User: What is the target, and where does the binder sit?

Advisor: It is an acyl-CoA thioester hydrolase, or one domain of it. The site combines an exposed strand with a neighbouring helix and loops. All structures and binding effects here are computed estimates, not measurements.

User: Here is the target: MKNIDSSFRVRYAETDQMGVVHHANYPVYLESARITWLDNLGISYKKLEQDGVMLPVYDLQLTYVKPAFFDDIITVKVSLREAPGVKIIFDYKLYNQHDELLTKAATTLIFVDAKTRKPIRCPKPIFDIIMG

The starting minibinder, our first baseline, has 72 residues: MTEEEFRRIAERLLRDLAPFFAPSPNGTARFRFSDNFSIEFEFEDGTVDVKISFGDGFDGYFERDLSEFRRR

Predicted starting complex, target first:
């Protein structure tokens, strides 16, 4: 399975007055990292939606281990748990610039036909790219 | 961290999570904290059940209508 990392610097707007990243920002970090993971393979969320395929979140699990602070560099390590079917499952580990584990997470997304709103299997062209 | 603080965290998380689950009628989200607190969201048919737990026990429960959360 492919492992694709993304990194970013924590911005002031993401933190409280003590410089600690608000818990509610972490799901957004996961989404950005997931989008980057797919984009690195040539799979754009925007293109998927233009082609009539939605990829909504079905399940989200997140465990906070250690806080992140303003100006930290966070690296999100994303991996695919298994071959996609109707679902695609990503695992995440977030580290700071000192290689300390900050957060563990997992997201389950479902491929959905945008017109019918019904679950579908991962489209073959997408499946072949992910598994290739 | 106090129970009231966790309720505030849960409300903020719910507000920000609703857009993630809006395209799907069902879903779950679970958040575990280092202080042995957890918050679990169960989305079903335009409503969300929120459970707040301390240690191994259930400490609180409330329900919201997702129409209350029109922005992210």

How do they meet?

Advisor: The binder's first strand pairs with the target's strand from Tyr58 to Tyr64, while its first helix lies against target residues between His22 and Glu31.

User: Is D16Q+N26Q+F33Y bad news for binding?

Advisor: No, the prediction is about neutral. The binder's Gln16 settles against target Ala24, and Gln26 and Tyr33 add hydrogen bonds to target Tyr58 and His23. Binder Ser24 loses target Pro56, which may offset those additions. The baseline stays.

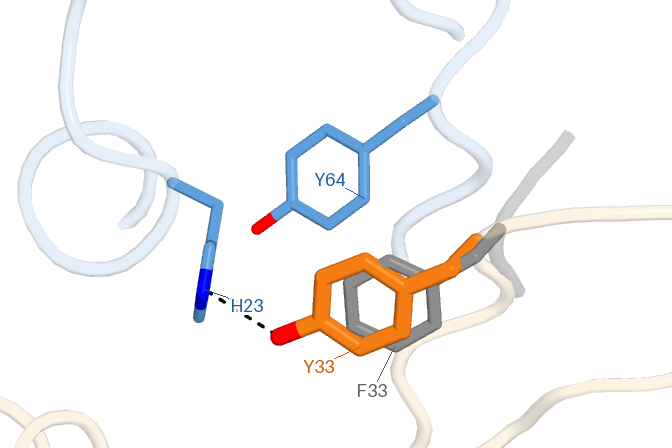
F33Y beside target His23 and Tyr64, with the old side chain gray, the new one orange and target residues blue. In every panel, a dashed line is a polar contact in that particular model; some don't hold up in repeat predictions, and the text doesn't count them.

User: Should A29W+R30V+S34P be avoided?

Advisor: Yes, predicted binding drops sharply, with no reliable placement of the binder. All three substitutions lie in its pairing strand. Ala29 originally touches target Leu60, where tryptophan may be too bulky, but no substitution can be singled out.

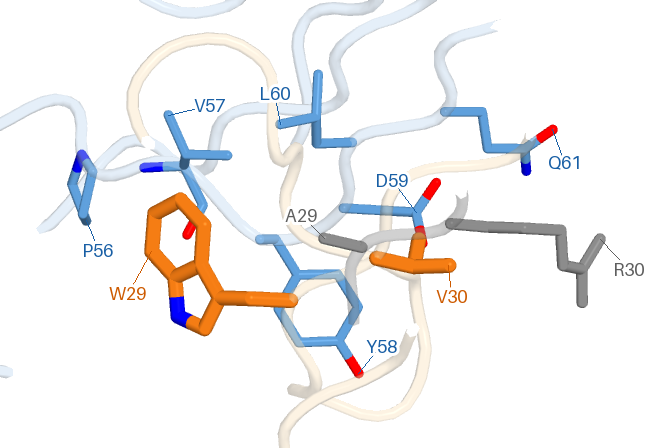
R30V and A29W laid onto the earlier pose, beside target Pro56 through Gln61.

User: Would G27L+T28K+S34L be a gain or a loss?

Advisor: A large predicted loss, with the docking uncertain. In the baseline, binder Thr28 pairs with the backbone of target Tyr58 and Leu60 and hydrogen-bonds to Asp59. Replacing this strand-friendly residue, or crowding neighbouring position 27, could disturb the pairing.

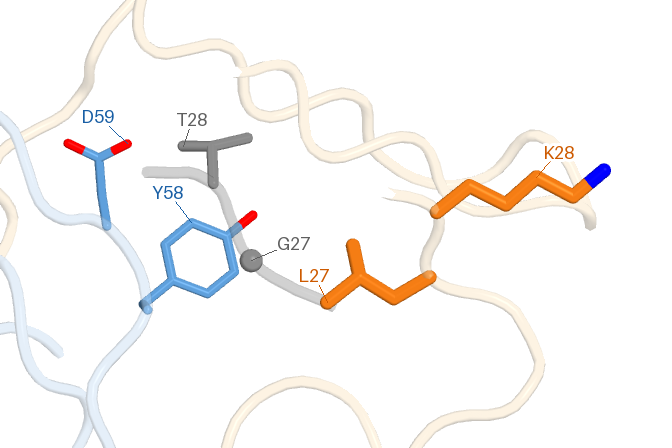
T28K and G27L laid onto the earlier pose, near target Tyr58 and Asp59.

User: How would a binder carrying D16W+A29W+S34V fare?

Advisor: Likely worse than the baseline, and it finds no dependable position. Binder residues 16 and 34 have little target contact to lose, so suspicion again falls on tryptophan replacing the small Ala29 against target Leu60.

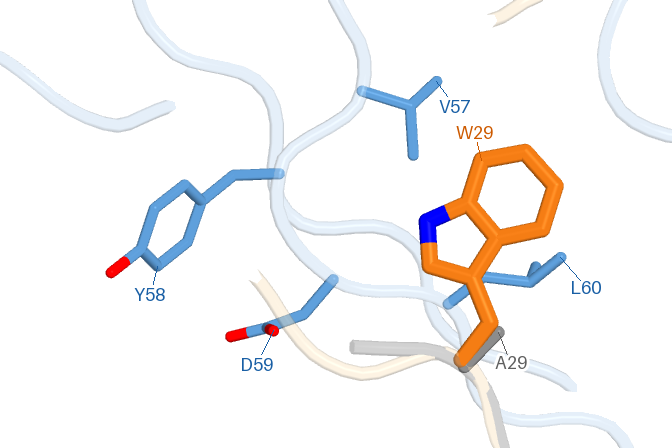
A29W near target Val57 through Leu60.

User: Does R30W+F31I improve complementarity?

Advisor: No, modelled binding worsens and the arrangement is unresolved. The binder's original Phe31 spans target Pro27, Leu60, Leu62 and Tyr64. Isoleucine may underfill that hydrophobic patch, though tryptophan on the paired strand could also contribute.

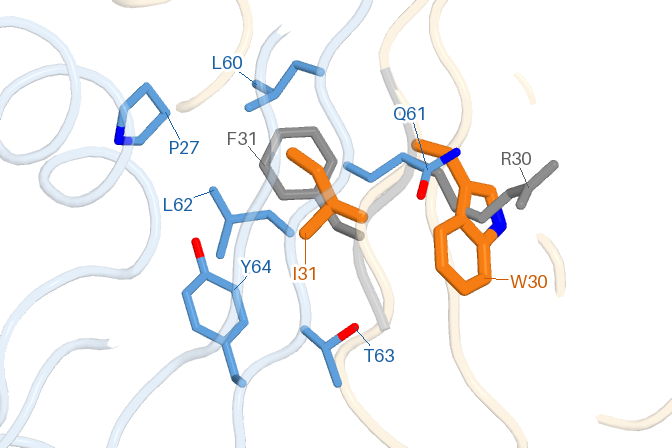
R30W and F31I with target Pro27 and Leu60 through Tyr64.

User: True or false: A29F+R30M binds less tightly than the baseline.

Advisor: True, by a wide predicted margin, with no trustworthy complex to inspect. Another aromatic ring replaces binder Ala29, which fits the idea of limited room near target Leu60, although Arg30 changes too.

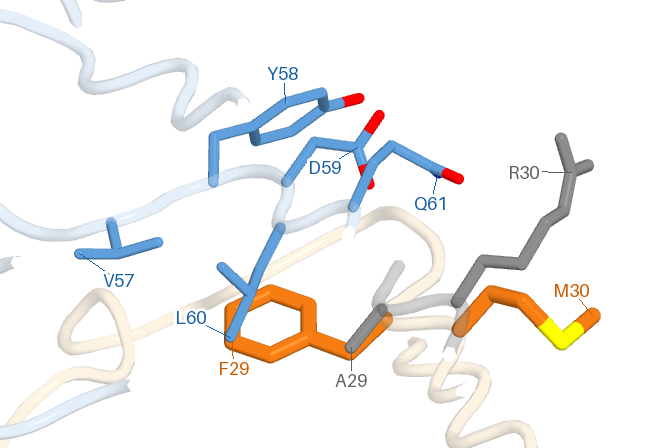
R30M and A29F beside target Val57 through Gln61.

User: Does F20V+F31Y+S34F spell trouble?

Advisor: Yes, predicted binding suffers badly, and the placement is unreliable. Valine may be too short to cover target Pro27, Val28 and Glu31 as binder Phe20 does. Tyr31 might also push a hydroxyl into hydrophobic surroundings.

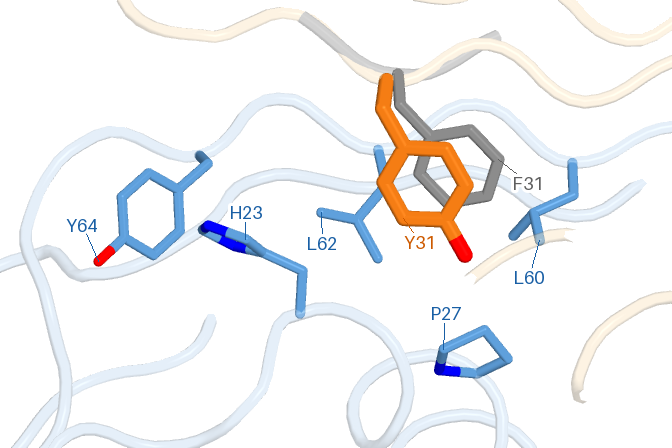
F31Y among target His23, Pro27, Leu60, Leu62 and Tyr64.

User: Should we steer clear of F58Y?

Advisor: Not necessarily; it is predicted to be neutral. Neither ring at this position in the binder's fourth strand steadily touches the target. Binder Phe31 loses target Leu60 without evident cost, and the baseline stays.

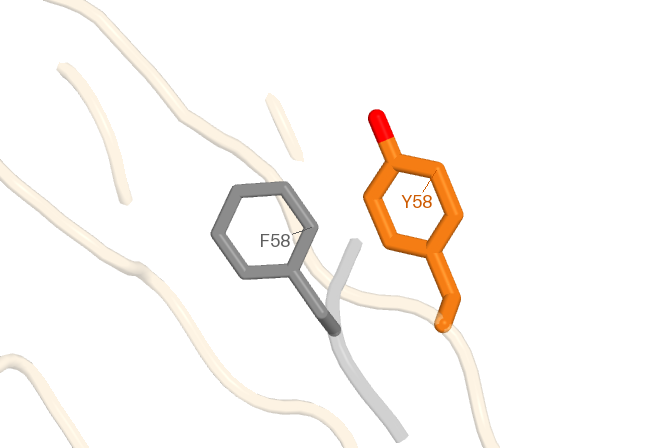
F58Y with the old binder laid onto the new pose, and no target residue close enough to draw.

User: Is I9L+D16K a gain or a loss?

Advisor: A predicted gain, and it becomes the baseline. In the binder's helix, Lys16 rests against target Ala24, which Asp16 only grazes. Leu9 gives up isoleucine's contact with target His23 and just brushes His22. Lysine's longer carbon chain may help, but Gln16 also reaches Ala24 in a neutral variant, so that contact is an incomplete explanation.

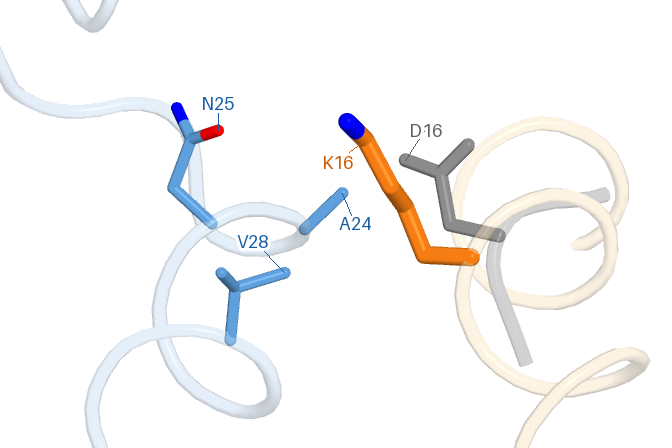
D16K beside target Ala24, Asn25 and Val28.

User: Were the binder to carry R12Q+R30L, how would it do?

Advisor: Likely on par with the baseline, which stays. Binder Gln12 preserves arginine's hydrogen bond to target His22, and Leu30 keeps the backbone bonds to target Leu60 and Leu62. Neither interaction seems to need a positive charge.

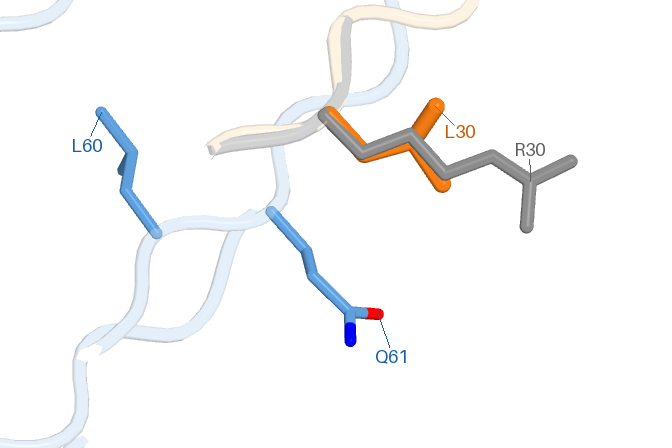
R30L beside target Leu60 and Gln61.

User: Does R32Q+F33Y make a better fit?

Advisor: No, computed binding weakens. Both strand positions keep their contacts, with target Leu62 through Tyr64 and His23, but Tyr33 shows no hydrogen bond to His23 this time. Binder Leu17 loses target Pro27 and binder Phe31 loses target Leu60, suggesting looser hydrophobic packing.

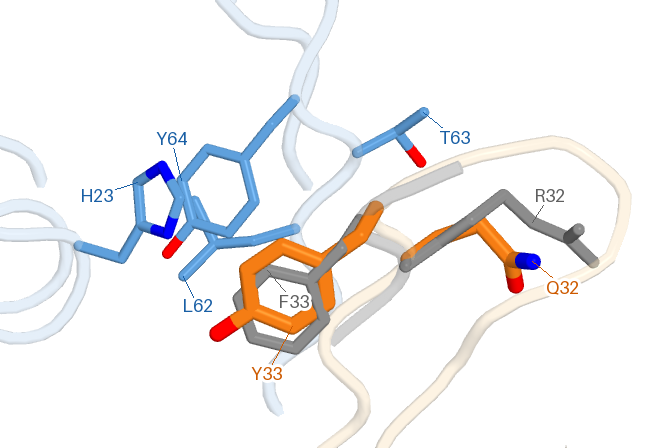
R32Q and F33Y with target His23, Leu62, Thr63 and Tyr64.

User: True or false: S34P alone weakens binding.

Advisor: False; predicted binding tightens, and this variant becomes the baseline. Binder Ser34 has no steady partner, whereas proline leans on target Tyr64, and binder Leu9 now reaches target His23. Proline's ring suits an aromatic neighbour and may stiffen the strand's end. The earlier loss with S34P therefore probably comes from its companions.

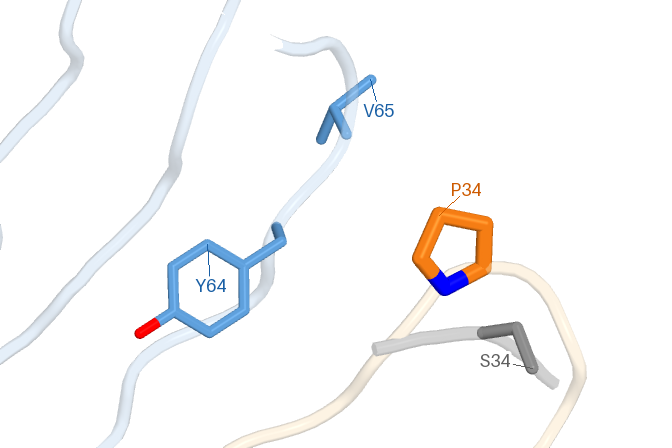
S34P beside target Tyr64 and Val65.

User: Is F20M+N26E+G27T bad news?

Advisor: No, predicted binding rises, and all three carry forward. Binder Thr27 hydrogen-bonds to the backbone of target Val57 and nestles against Val57 and Tyr58, where glycine offers almost nothing. Met20 keeps target Pro27 and Glu31 but loses Val28 and Val57, while Glu26 only skims the surface. Binder Ser24 also bonds to target Val57 and binder Phe21 shifts from target Tyr58 to Leu60, although binder Pro23 and Thr28 lose target Pro56 and Asp59. Thr27 is a plausible contributor, but is never tested alone.

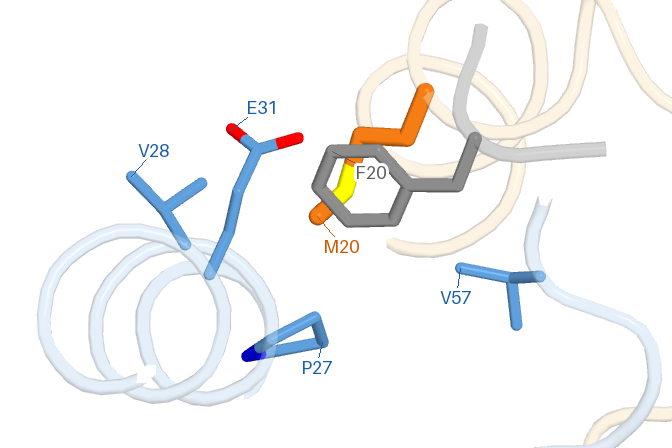
F20M with target Pro27, Val28, Glu31 and Val57.

User: Should R30M+F33Q be avoided?

Advisor: Yes, expected binding falls steeply, with no credible docking. Binder Phe33 normally lies against target His23 and Tyr64, and glutamine removes that aromatic surface. Since position 30 accepts leucine, the lost ring is the likelier cause, though both Met30 variants fare badly.

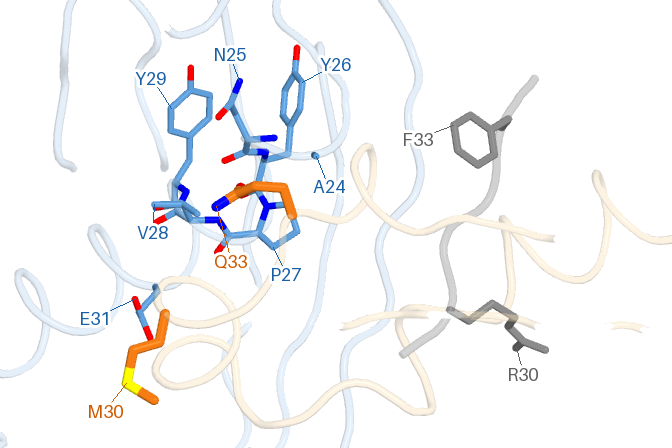
R30M and F33Q laid onto the earlier pose, with target Ala24 through Tyr29 and Glu31 drawn.

User: Would F21V+P25I be a gain or a loss?

Advisor: A predicted gain, giving a new baseline. In the binder's loop, Ile25 reaches target Tyr58, Ile110 and Val112, a hydrophobic patch that Pro25 leaves unused. Val21 largely gives up phenylalanine's contacts with target Val57 and Leu60. Binder Met20 regains target Val57 and binder Lys16 reaches target Val28, while binder Leu9 and Ser24 lose target His23 and Val57. Covering the new patch plausibly outweighs the losses.

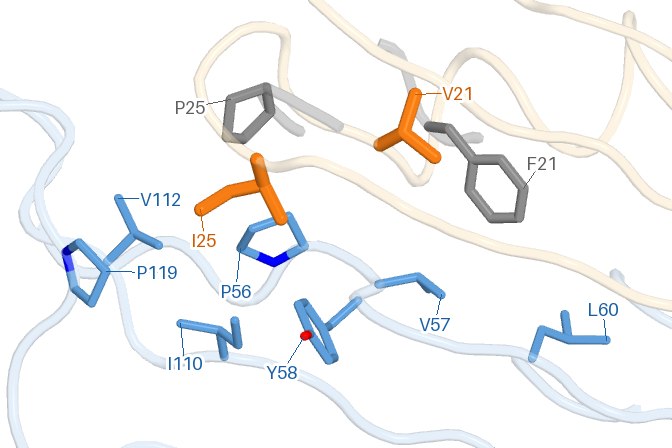
P25I and F21V near target Val57, Tyr58, Leu60, Ile110 and Val112.

User: How would R30K+R32Q compare with the baseline?

Advisor: Likely about level, so it is not kept. Binder Lys30 drops arginine's hydrogen bond to target Gln61, but both positions retain their backbone pairing, and Gln32 still touches target Thr63. The backbone seems to do most of the work here.

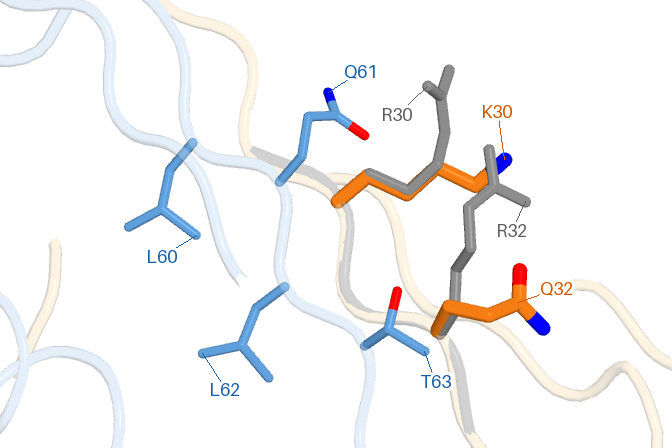
R32Q and R30K along target Leu60 through Thr63.

User: Does M20E+V21I+F31V improve complementarity?

Advisor: No, predicted binding declines. Binder Glu20 forms a salt bridge with target Arg34, but approaches the like-charged Glu31 and loses methionine's contacts with Pro27 and Val28. Val31 keeps target Leu62 and Tyr64 but no longer reaches Pro27 or Leu60. Ile21 adds little, and binder Ile25 loses target Ile110. Charge repulsion and reduced hydrophobic cover could both matter.

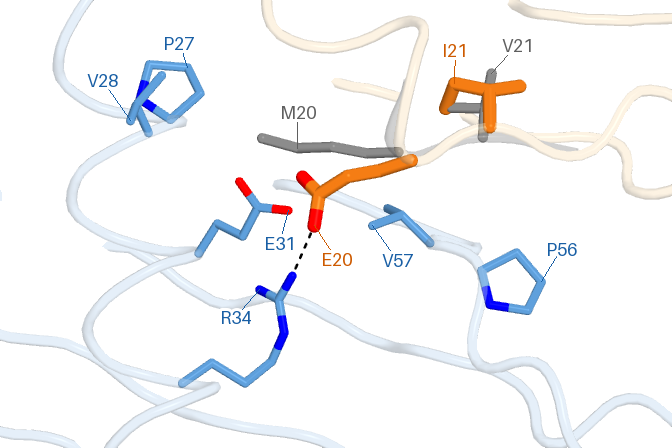
M20E and V21I near target Pro27, Val28, Glu31, Arg34 and Val57.

User: Which design comes out best overall?

Advisor: The one carrying I9L+D16K+F20M+F21V+P25I+N26E+G27T+S34P. Its modelled interface is confident, and it is predicted to bind far better than the start.

Its sequence is: MTEEEFRRLAERLLRKLAPMVAPSIETTARFRFPDNFSIEFEFEDGTVDVKISFGDGFDGYFERDLSEFRRR

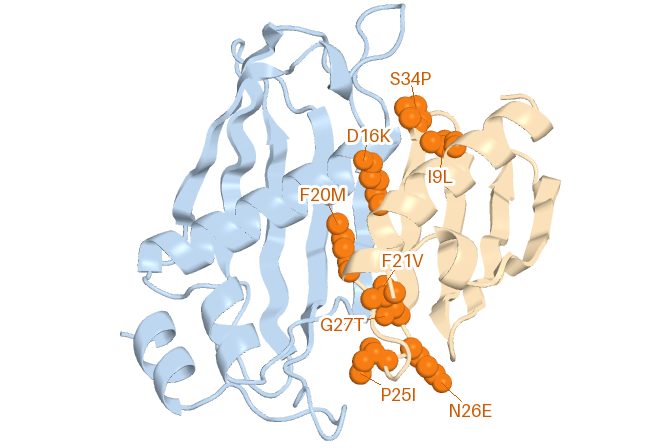
The final complex, with the target pale blue, the binder pale orange and side chains that differ from the start as orange spheres.

User: What does this target want from a binder?

Advisor: The predictions favor a strand paired through binder positions 28, 30 and 32 with target Tyr58 through Tyr64, with some side-chain freedom at 30 and 32. They favor phenylalanine at binder position 31 over the target's hydrophobic patch, an aromatic ring at 33 against target His23 and Tyr64, and proline at 34, the only gain traced to a single substitution.

Improved variants also place isoleucine at binder position 25 against target Tyr58, Ile110 and Val112, and threonine at 27 beside target Val57. The binder's helix appears to suit a hydrogen-bonding side chain at 12, lysine at 16 and a sizeable hydrophobic residue at 20.

The predictions discourage bulky rings at binder position 29, replacing Phe31, removing the ring at 33, and a short or acidic residue at 20, although each warning rests on variants with several substitutions.